Scientist: The target, an AsnC family transcriptional regulator from Candidatus Bathyarchaeota, offers hydrophobic strands and loops bordered by both acids and bases. How can a nanobody cover the greasy parts while accommodating the charges?

The target: MARAFTLITVKPGTEDRVVEAIKGIKGVKRVYRICGPYDIIAEIETSELSALRDIVEKSIRKIPENRSSLTMIVLES

The starting nanobody: QVQLQESGGGLVQPGGSLRLSCAASGDTSNIFSIGWYRQAPGHQRELVAVKIGSRDLLYTESVKGRFTISRDNARKMVYLQMNSLKPEDTAVYYCNALVRGSGLRSDELESYWGQGTQVTVSS

The two are predicted to dock like this:
Amino acid sequence: MARAFTLITVKPGTEDRVVEAIKGIKGVKRVYRICGPYDIIAEIETSELSALRDIVEKSIRKIPENRSSLTMIVLES
Amino acid sequence: QVQLQESGGGLVQPGGSLRLSCAASGDTSNIFSIGWYRQAPGHQRELVAVKIGSRDLLYTESVKGRFTISRDNARKMVYLQMNSLKPEDTAVYYCNALVRGSGLRSDELESYWGQGTQVTVSS
Repeated sequence: MARAFTLITVKPGTEDRVVEAIKGIKGVKRVYRICGPYDIIAEIETSELSALRDIVEKSIRKIPENRSSLTMIVLES
Repeated sequence: QVQLQESGGGLVQPGGSLRLSCAASGDTSNIFSIGWYRQAPGHQRELVAVKIGSRDLLYTESVKGRFTISRDNARKMVYLQMNSLKPEDTAVYYCNALVRGSGLRSDELESYWGQGTQVTVSS
């Protein structure tokens, strides 16, 4: 299993629309709207790392209102 | 409401170590994540390390293998152990918490910040 969290900033005023768009992506477990340094955090879980990279590169980064994103692979303790 | 107080900053030589502490107080029962950001002069505040929930540890690439985040729930403390320090690590380090609020939708998180603690790495 591959897990990651993606932190996203979006164009002002588009936060709820982008949250709903991300919720519709297969492999996204949860989506949170943040009142903080980022606008959205999304939890992604897939069977393989390649599928996780596809979600980030082909779905999340292609969202028109996405201004920036940072994806961090989970390191368990 | 959550209050965060950082400590442990200081001046250290390259290759040295420091341990930052973040004391959390107030309503800490709904913390989603807690961690560390840093800001160097002339730069934007950047993520360093964060602990999400009880298990998930995330580090920015430049600190992997050198920094370790840990949490002591009994003392309501979060630590950042910083080893093999480099001049590039010089910054103000801020503790941050994301909290699920009772007055917010279940998918919304509120961000709380400490006042920061200075870390300076130089000979």

Colleague: Its CDR2 lies over target Phe5, Met72 and Val74, CDR3 runs along target Tyr32 to Ile34, and the framework meets target Pro37. Numbering is sequential along each chain, not by an antibody scheme. All structures and binding effects here are computed predictions, not measurements.

Scientist: The first step mutates the nanobody's CDR2 with p.Val50Tyr. Val50 only grazes target Met72. What happens?

Colleague: It is predicted to be strongly beneficial and becomes the running best. Tyr50 has no stable target contact, though framework Arg45 now rests on target Pro37, and binder Asp107 nears the like-charged target Glu20. The effect may be indirect, since these contacts don't readily explain it.

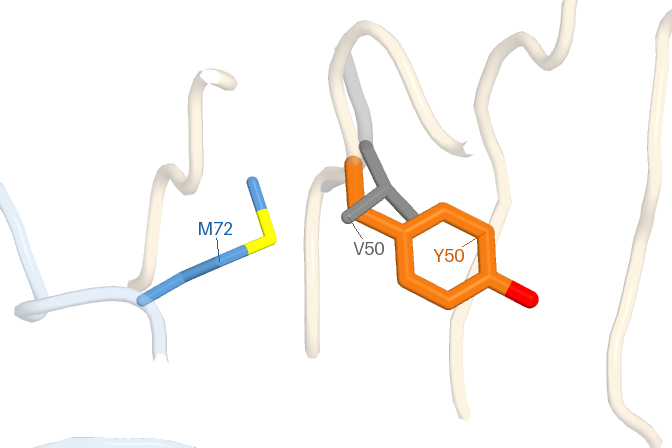
The p.Val50Tyr mutation near target Met72, with the old side chain gray, the new one orange and target residues blue. Here and below, any dashes link polar atoms that lie close in one sampled model; the text follows the consensus of the predictions, so the two can differ.

Scientist: In CDR3, Ser111 hydrogen-bonds to the backbone of target Cys35. What about p.Ser111Ala?

Colleague: The prediction is strongly deleterious, with no reliable binding pose. Alanine lacks the hydroxyl, so that bond probably helps anchor the loop.

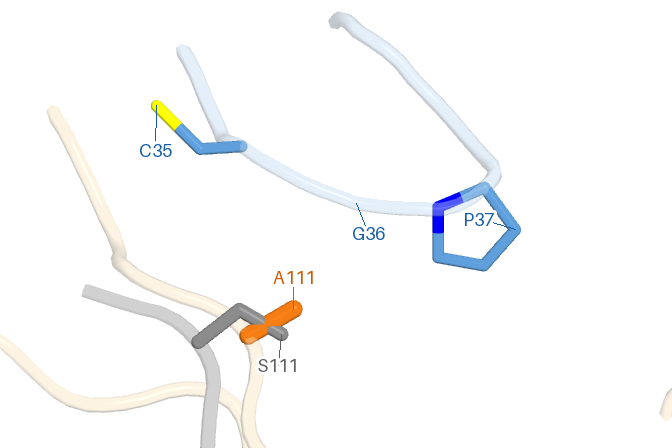
The p.Ser111Ala mutation beside target Cys35, Gly36 and Pro37.

Scientist: Next is p.Asp107Trp+p.Leu109Asp. Both CDR3 residues make backbone hydrogen bonds with target Arg33. Asp107 also forms a salt bridge with target Lys23, while Leu109 packs against target Tyr32 and Ile34.

Colleague: The pair is predicted to be strongly deleterious, and no dependable placement emerges. Losing the salt bridge or putting a charge against hydrophobic neighbours could each be responsible.

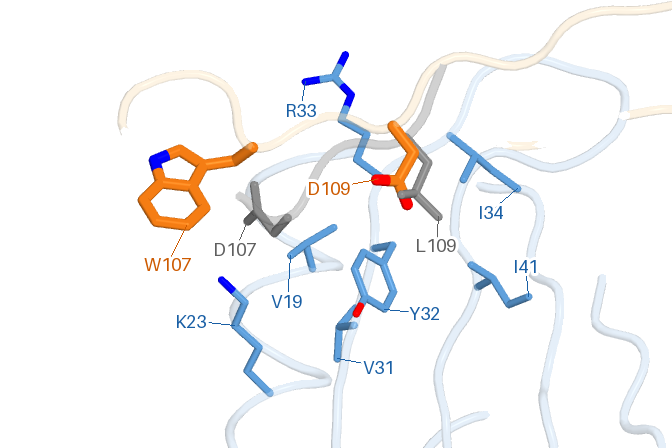
The p.Asp107Trp+p.Leu109Asp variant laid onto the earlier pose, near target Lys23, Tyr32, Arg33 and Ile34.

Scientist: Asp56 in CDR2 forms a salt bridge with target Arg3, lies against target Phe5 and Val74, and is near target Glu76. How does p.Asp56Glu fare?

Colleague: Although it keeps the charge, it is predicted to be strongly deleterious. Glu56 retains the salt bridge and packs on target Arg3 and Val74, but loses Phe5. The extra methylene may spoil a close fit.

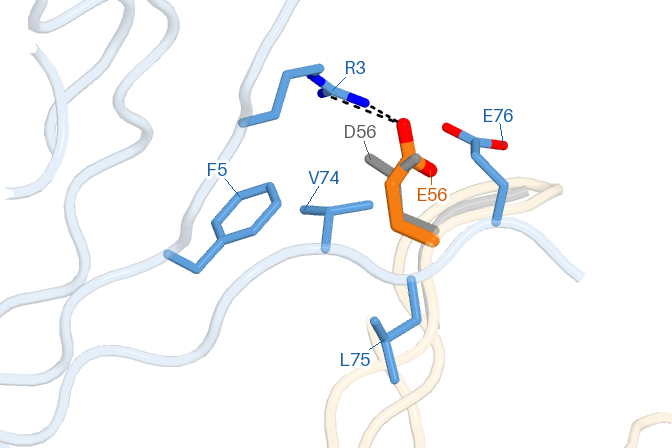
The p.Asp56Glu mutation among target Arg3, Phe5, Val74 and Glu76.

Scientist: And p.Tyr59Arg, where the CDR2 tyrosine leans on target Leu75?

Colleague: That is predicted to be deleterious, though less severely. Arg59 hardly reaches the leucine, and a flexible, charged chain probably covers it less well than a ring.

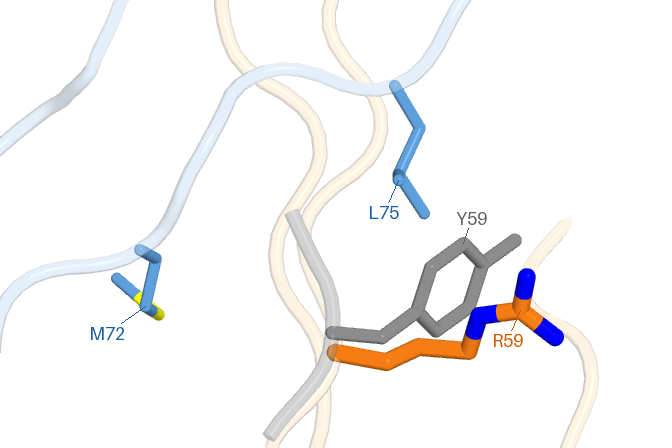
The p.Tyr59Arg mutation near target Met72 and Leu75.

Scientist: In CDR3, Leu98 contacts target Ile34, and Arg105 pairs with target Asp16 while lying near target Arg33. What does p.Leu98Arg+p.Arg105Asn do?

Colleague: A strongly deleterious effect is predicted, leaving the pose uncertain. One mutation brings charge to a hydrophobic contact and the other removes a salt bridge, but their shares can't be separated.

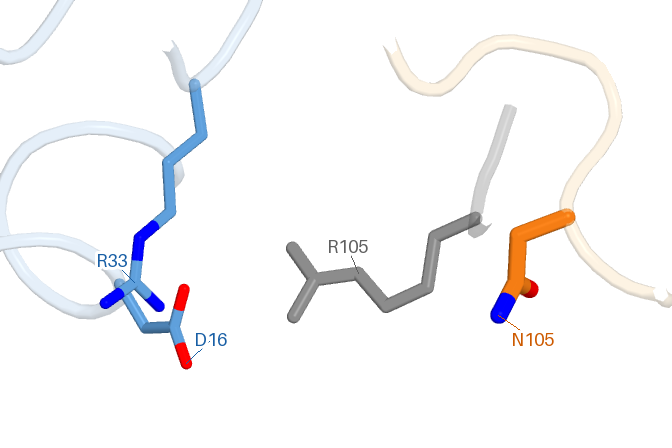
The p.Arg105Asn mutation, with the variant laid onto the earlier pose, near target Asp16 and Arg33.

Scientist: Now p.Leu57Ala+p.Ser106Pro. Leu57 in CDR2 packs against target Leu75 and Ser77, with a backbone hydrogen bond to the former. Ser106 in CDR3 just brushes target Tyr32.

Colleague: This step is predicted to be neutral, so the running best stays. Ala57 has no persistent contact, Pro106 still brushes the tyrosine, and framework Leu47 gains target Leu70. Both positions seem tolerant, unless their effects cancel.

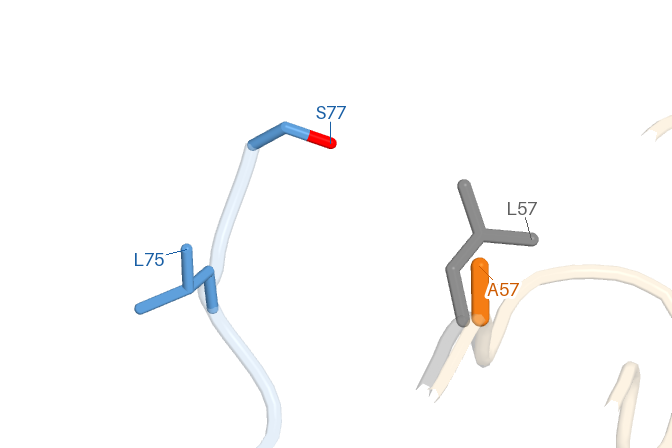
The p.Leu57Ala mutation beside target Leu75 and Ser77.

Scientist: What of p.Arg55Thr+p.Ser111Met? Arg55 in CDR2 bonds backbone to backbone with target Ser77, and Ser111 has its hydrogen bond to target Cys35.

Colleague: Together they are predicted to be strongly deleterious, with no credible docking. Methionine, like alanine, lacks the hydroxyl, which could be explanation enough. The threonine's own effect is unknown.

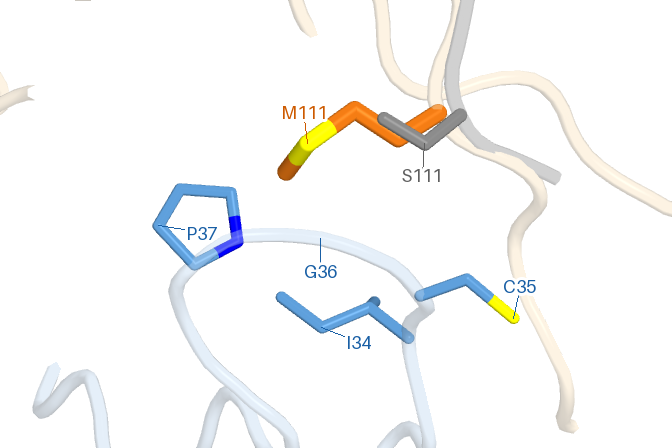
The p.Ser111Met mutation near target Ile34, Cys35, Gly36 and Pro37.

Scientist: Then p.Ser106Asp+p.Leu109Ser changes the serine skimming target Tyr32 and the leucine against target Tyr32 and Ile34.

Colleague: It is predicted to be strongly deleterious, and the binder finds no settled position. Lost leucine packing is the likelier cause, as binder Ser106 contributes little contact, but this pair can't establish that.

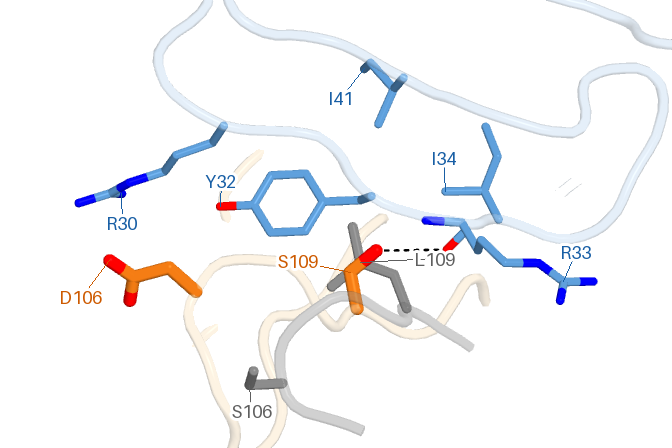
The p.Ser106Asp+p.Leu109Ser mutations near target Arg30, Tyr32, Arg33 and Ile34.

Scientist: Leu58 in CDR2 nestles among target Phe5, Met72 and Val74. How does p.Leu58Asn come out?

Colleague: Strongly deleterious is the prediction, without a trustworthy pose. Asparagine is similar in size, but its polar amide probably suits this hydrophobic patch poorly.

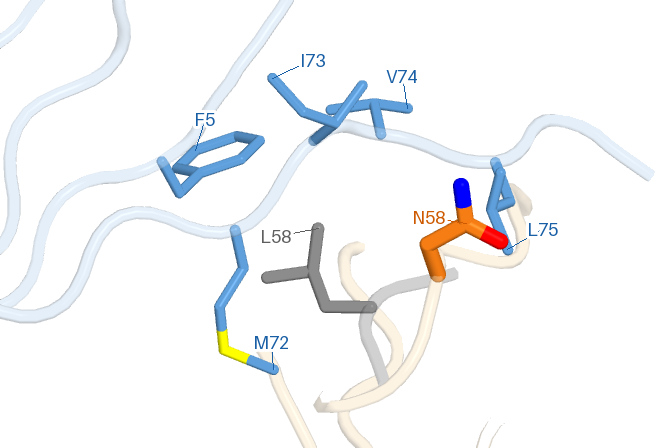
The p.Leu58Asn variant laid onto the earlier pose, near target Phe5, Met72 and Val74.

Scientist: The binder's Phe32, in CDR1, packs against the target's Tyr32. What follows from p.Phe32His?

Colleague: It is predicted to be strongly deleterious. The binder shifts, leaving His32 in faint contact with target Met72. A smaller, more polar ring apparently can't maintain the original packing.

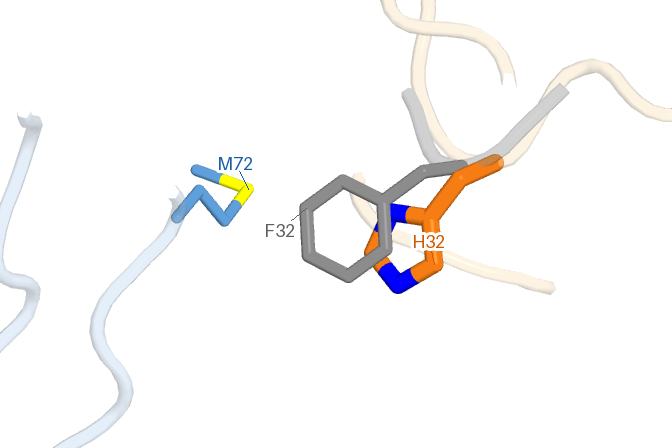
The p.Phe32His mutation near target Met72, with the old binder laid onto the new pose.

Scientist: Consider p.Leu58Phe+p.Leu109Glu. The first leucine covers target Phe5, Met72 and Val74, and the second covers target Tyr32 and Ile34.

Colleague: The combination is predicted to be strongly deleterious and yields no convincing complex. The ring might crowd its site, but a carboxylate replacing binder Leu109 could suffice, so phenylalanine can't be judged separately.

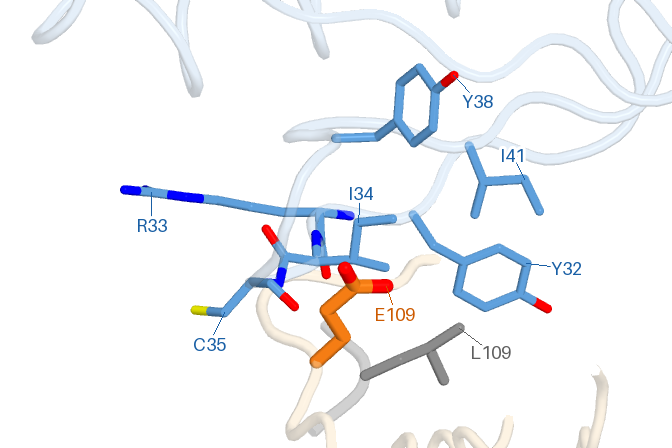
The p.Leu109Glu mutation, with the variant laid onto the earlier pose, near target Tyr32, Arg33 and Ile34.

Scientist: What about p.Leu109Asn alone, at that same contact with target Tyr32 and Ile34?

Colleague: By itself it is predicted to be strongly deleterious, again with an unresolved pose. This isolates the position. Asparagine could still offer the backbone bonds to target Arg33, so the hydrophobic side chain appears necessary, consistent with the aspartate, serine and glutamate variants.

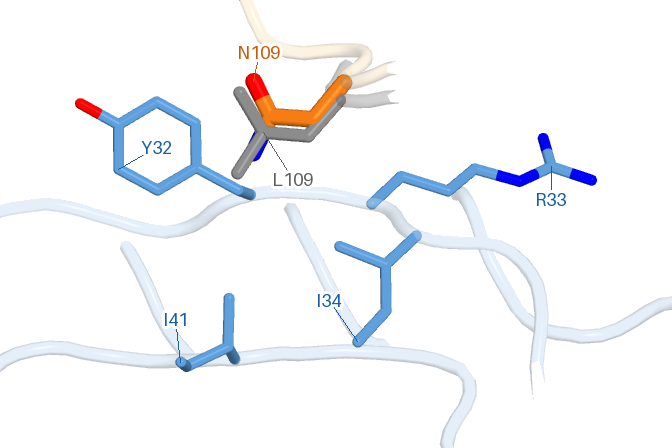
The p.Leu109Asn variant laid onto the earlier pose, near target Tyr32, Arg33, Ile34 and Ile41.

Scientist: Next is p.Arg100Lys+p.Ser106Asp. Both original CDR3 residues make only glancing contact with target Tyr32.

Colleague: This is predicted to be beneficial and becomes the running best. Lys100 now packs against the tyrosine, Asp106 still only skims it, and binder Asp107 adds packing with target Lys23. The loop may sit more snugly, though neither mutation can take sole credit. Asp106 is tolerated here, which points further to the loss of binder Leu109 in its earlier pairing.

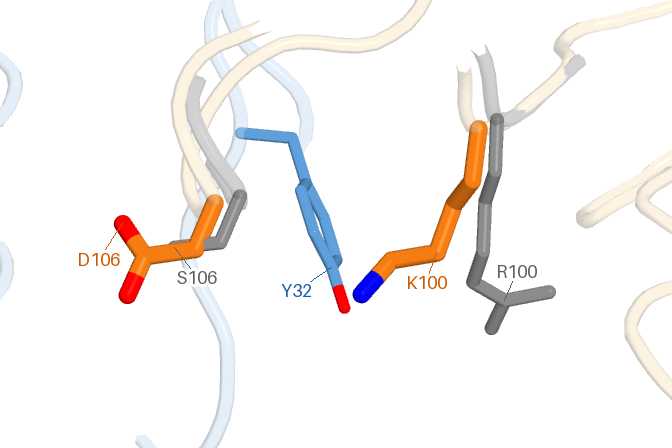
The p.Arg100Lys+p.Ser106Asp mutations beside target Tyr32.

Scientist: On that background, how does p.Phe32Asn affect the binder's ring contact with target Tyr32?

Colleague: The mutation is predicted to be strongly deleterious, and no pose is well supported. Taken with histidine, it suggests this position needs a large nonpolar surface.

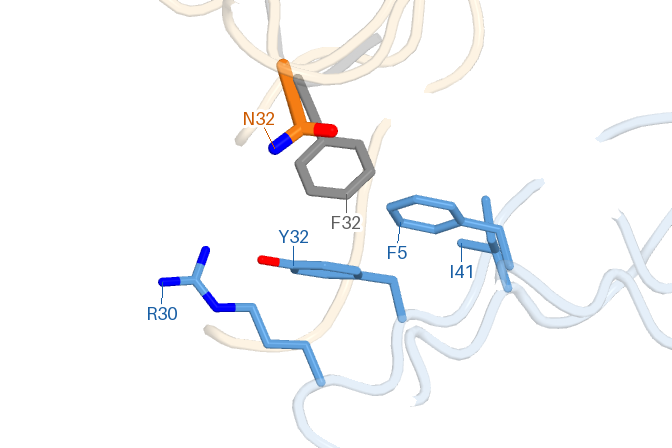
The p.Phe32Asn mutation near target Phe5, Arg30, Tyr32 and Ile41.

Scientist: And p.Asp107Gly? The aspartate has packing and a salt bridge with target Lys23, and a backbone bond to target Arg33, but sits near target Glu20.

Colleague: It is predicted to be strongly deleterious. Gly107 keeps only the backbone bond, and binder Glu108 comes near the like-charged target Asp16. The lysine pairing probably outweighs any repulsion from target Glu20, and glycine may also loosen the loop.

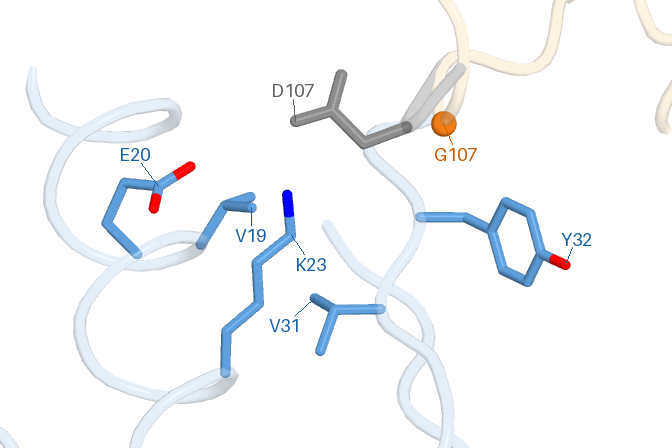
The p.Asp107Gly mutation near target Glu20, Lys23 and Tyr32.

Scientist: Which design comes out best overall?

Colleague: The one carrying p.Val50Tyr+p.Arg100Lys+p.Ser106Asp, predicted to be strongly beneficial relative to the start, with a confidently modelled interface.

Its sequence: QVQLQESGGGLVQPGGSLRLSCAASGDTSNIFSIGWYRQAPGHQRELVAYKIGSRDLLYTESVKGRFTISRDNARKMVYLQMNSLKPEDTAVYYCNALVKGSGLRDDELESYWGQGTQVTVSS

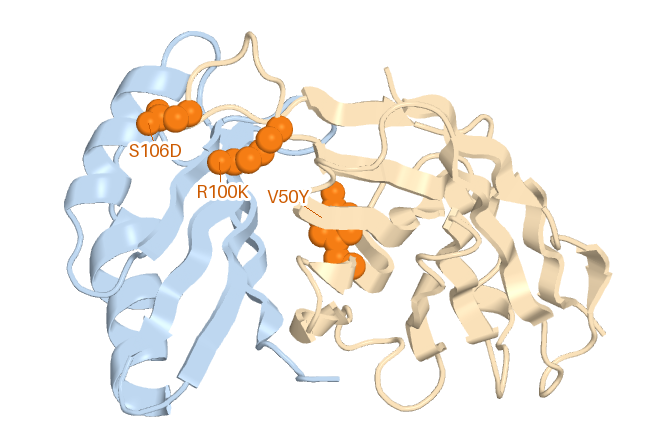
The final complex, target pale blue and binder pale orange, with side chains that differ from the start as orange spheres.

Scientist: So what does this target want from a binder?

Colleague: The predictions favor hydrophobic side chains on its nonpolar patches: binder Leu58 on target Phe5, Met72 and Val74, binder Phe32 and Leu109 around target Tyr32, and binder Tyr59 on target Leu75. They favor precise polar partners too: a short acid at binder position 56 for target Arg3, an acid at 107 for target Lys23, and a hydroxyl at 111 for the target Cys35 backbone.

They also prefer binder Tyr50, for unclear reasons, and Lys100 with Asp106 as a pair. Binder Leu98 and Arg105 look worth keeping, on joint evidence only, while positions 57 and 106 appear more forgiving. They disfavor polar or charged replacements at the hydrophobic contacts, lengthening binder Asp56, and removing the polar groups of binder Asp107 or Ser111.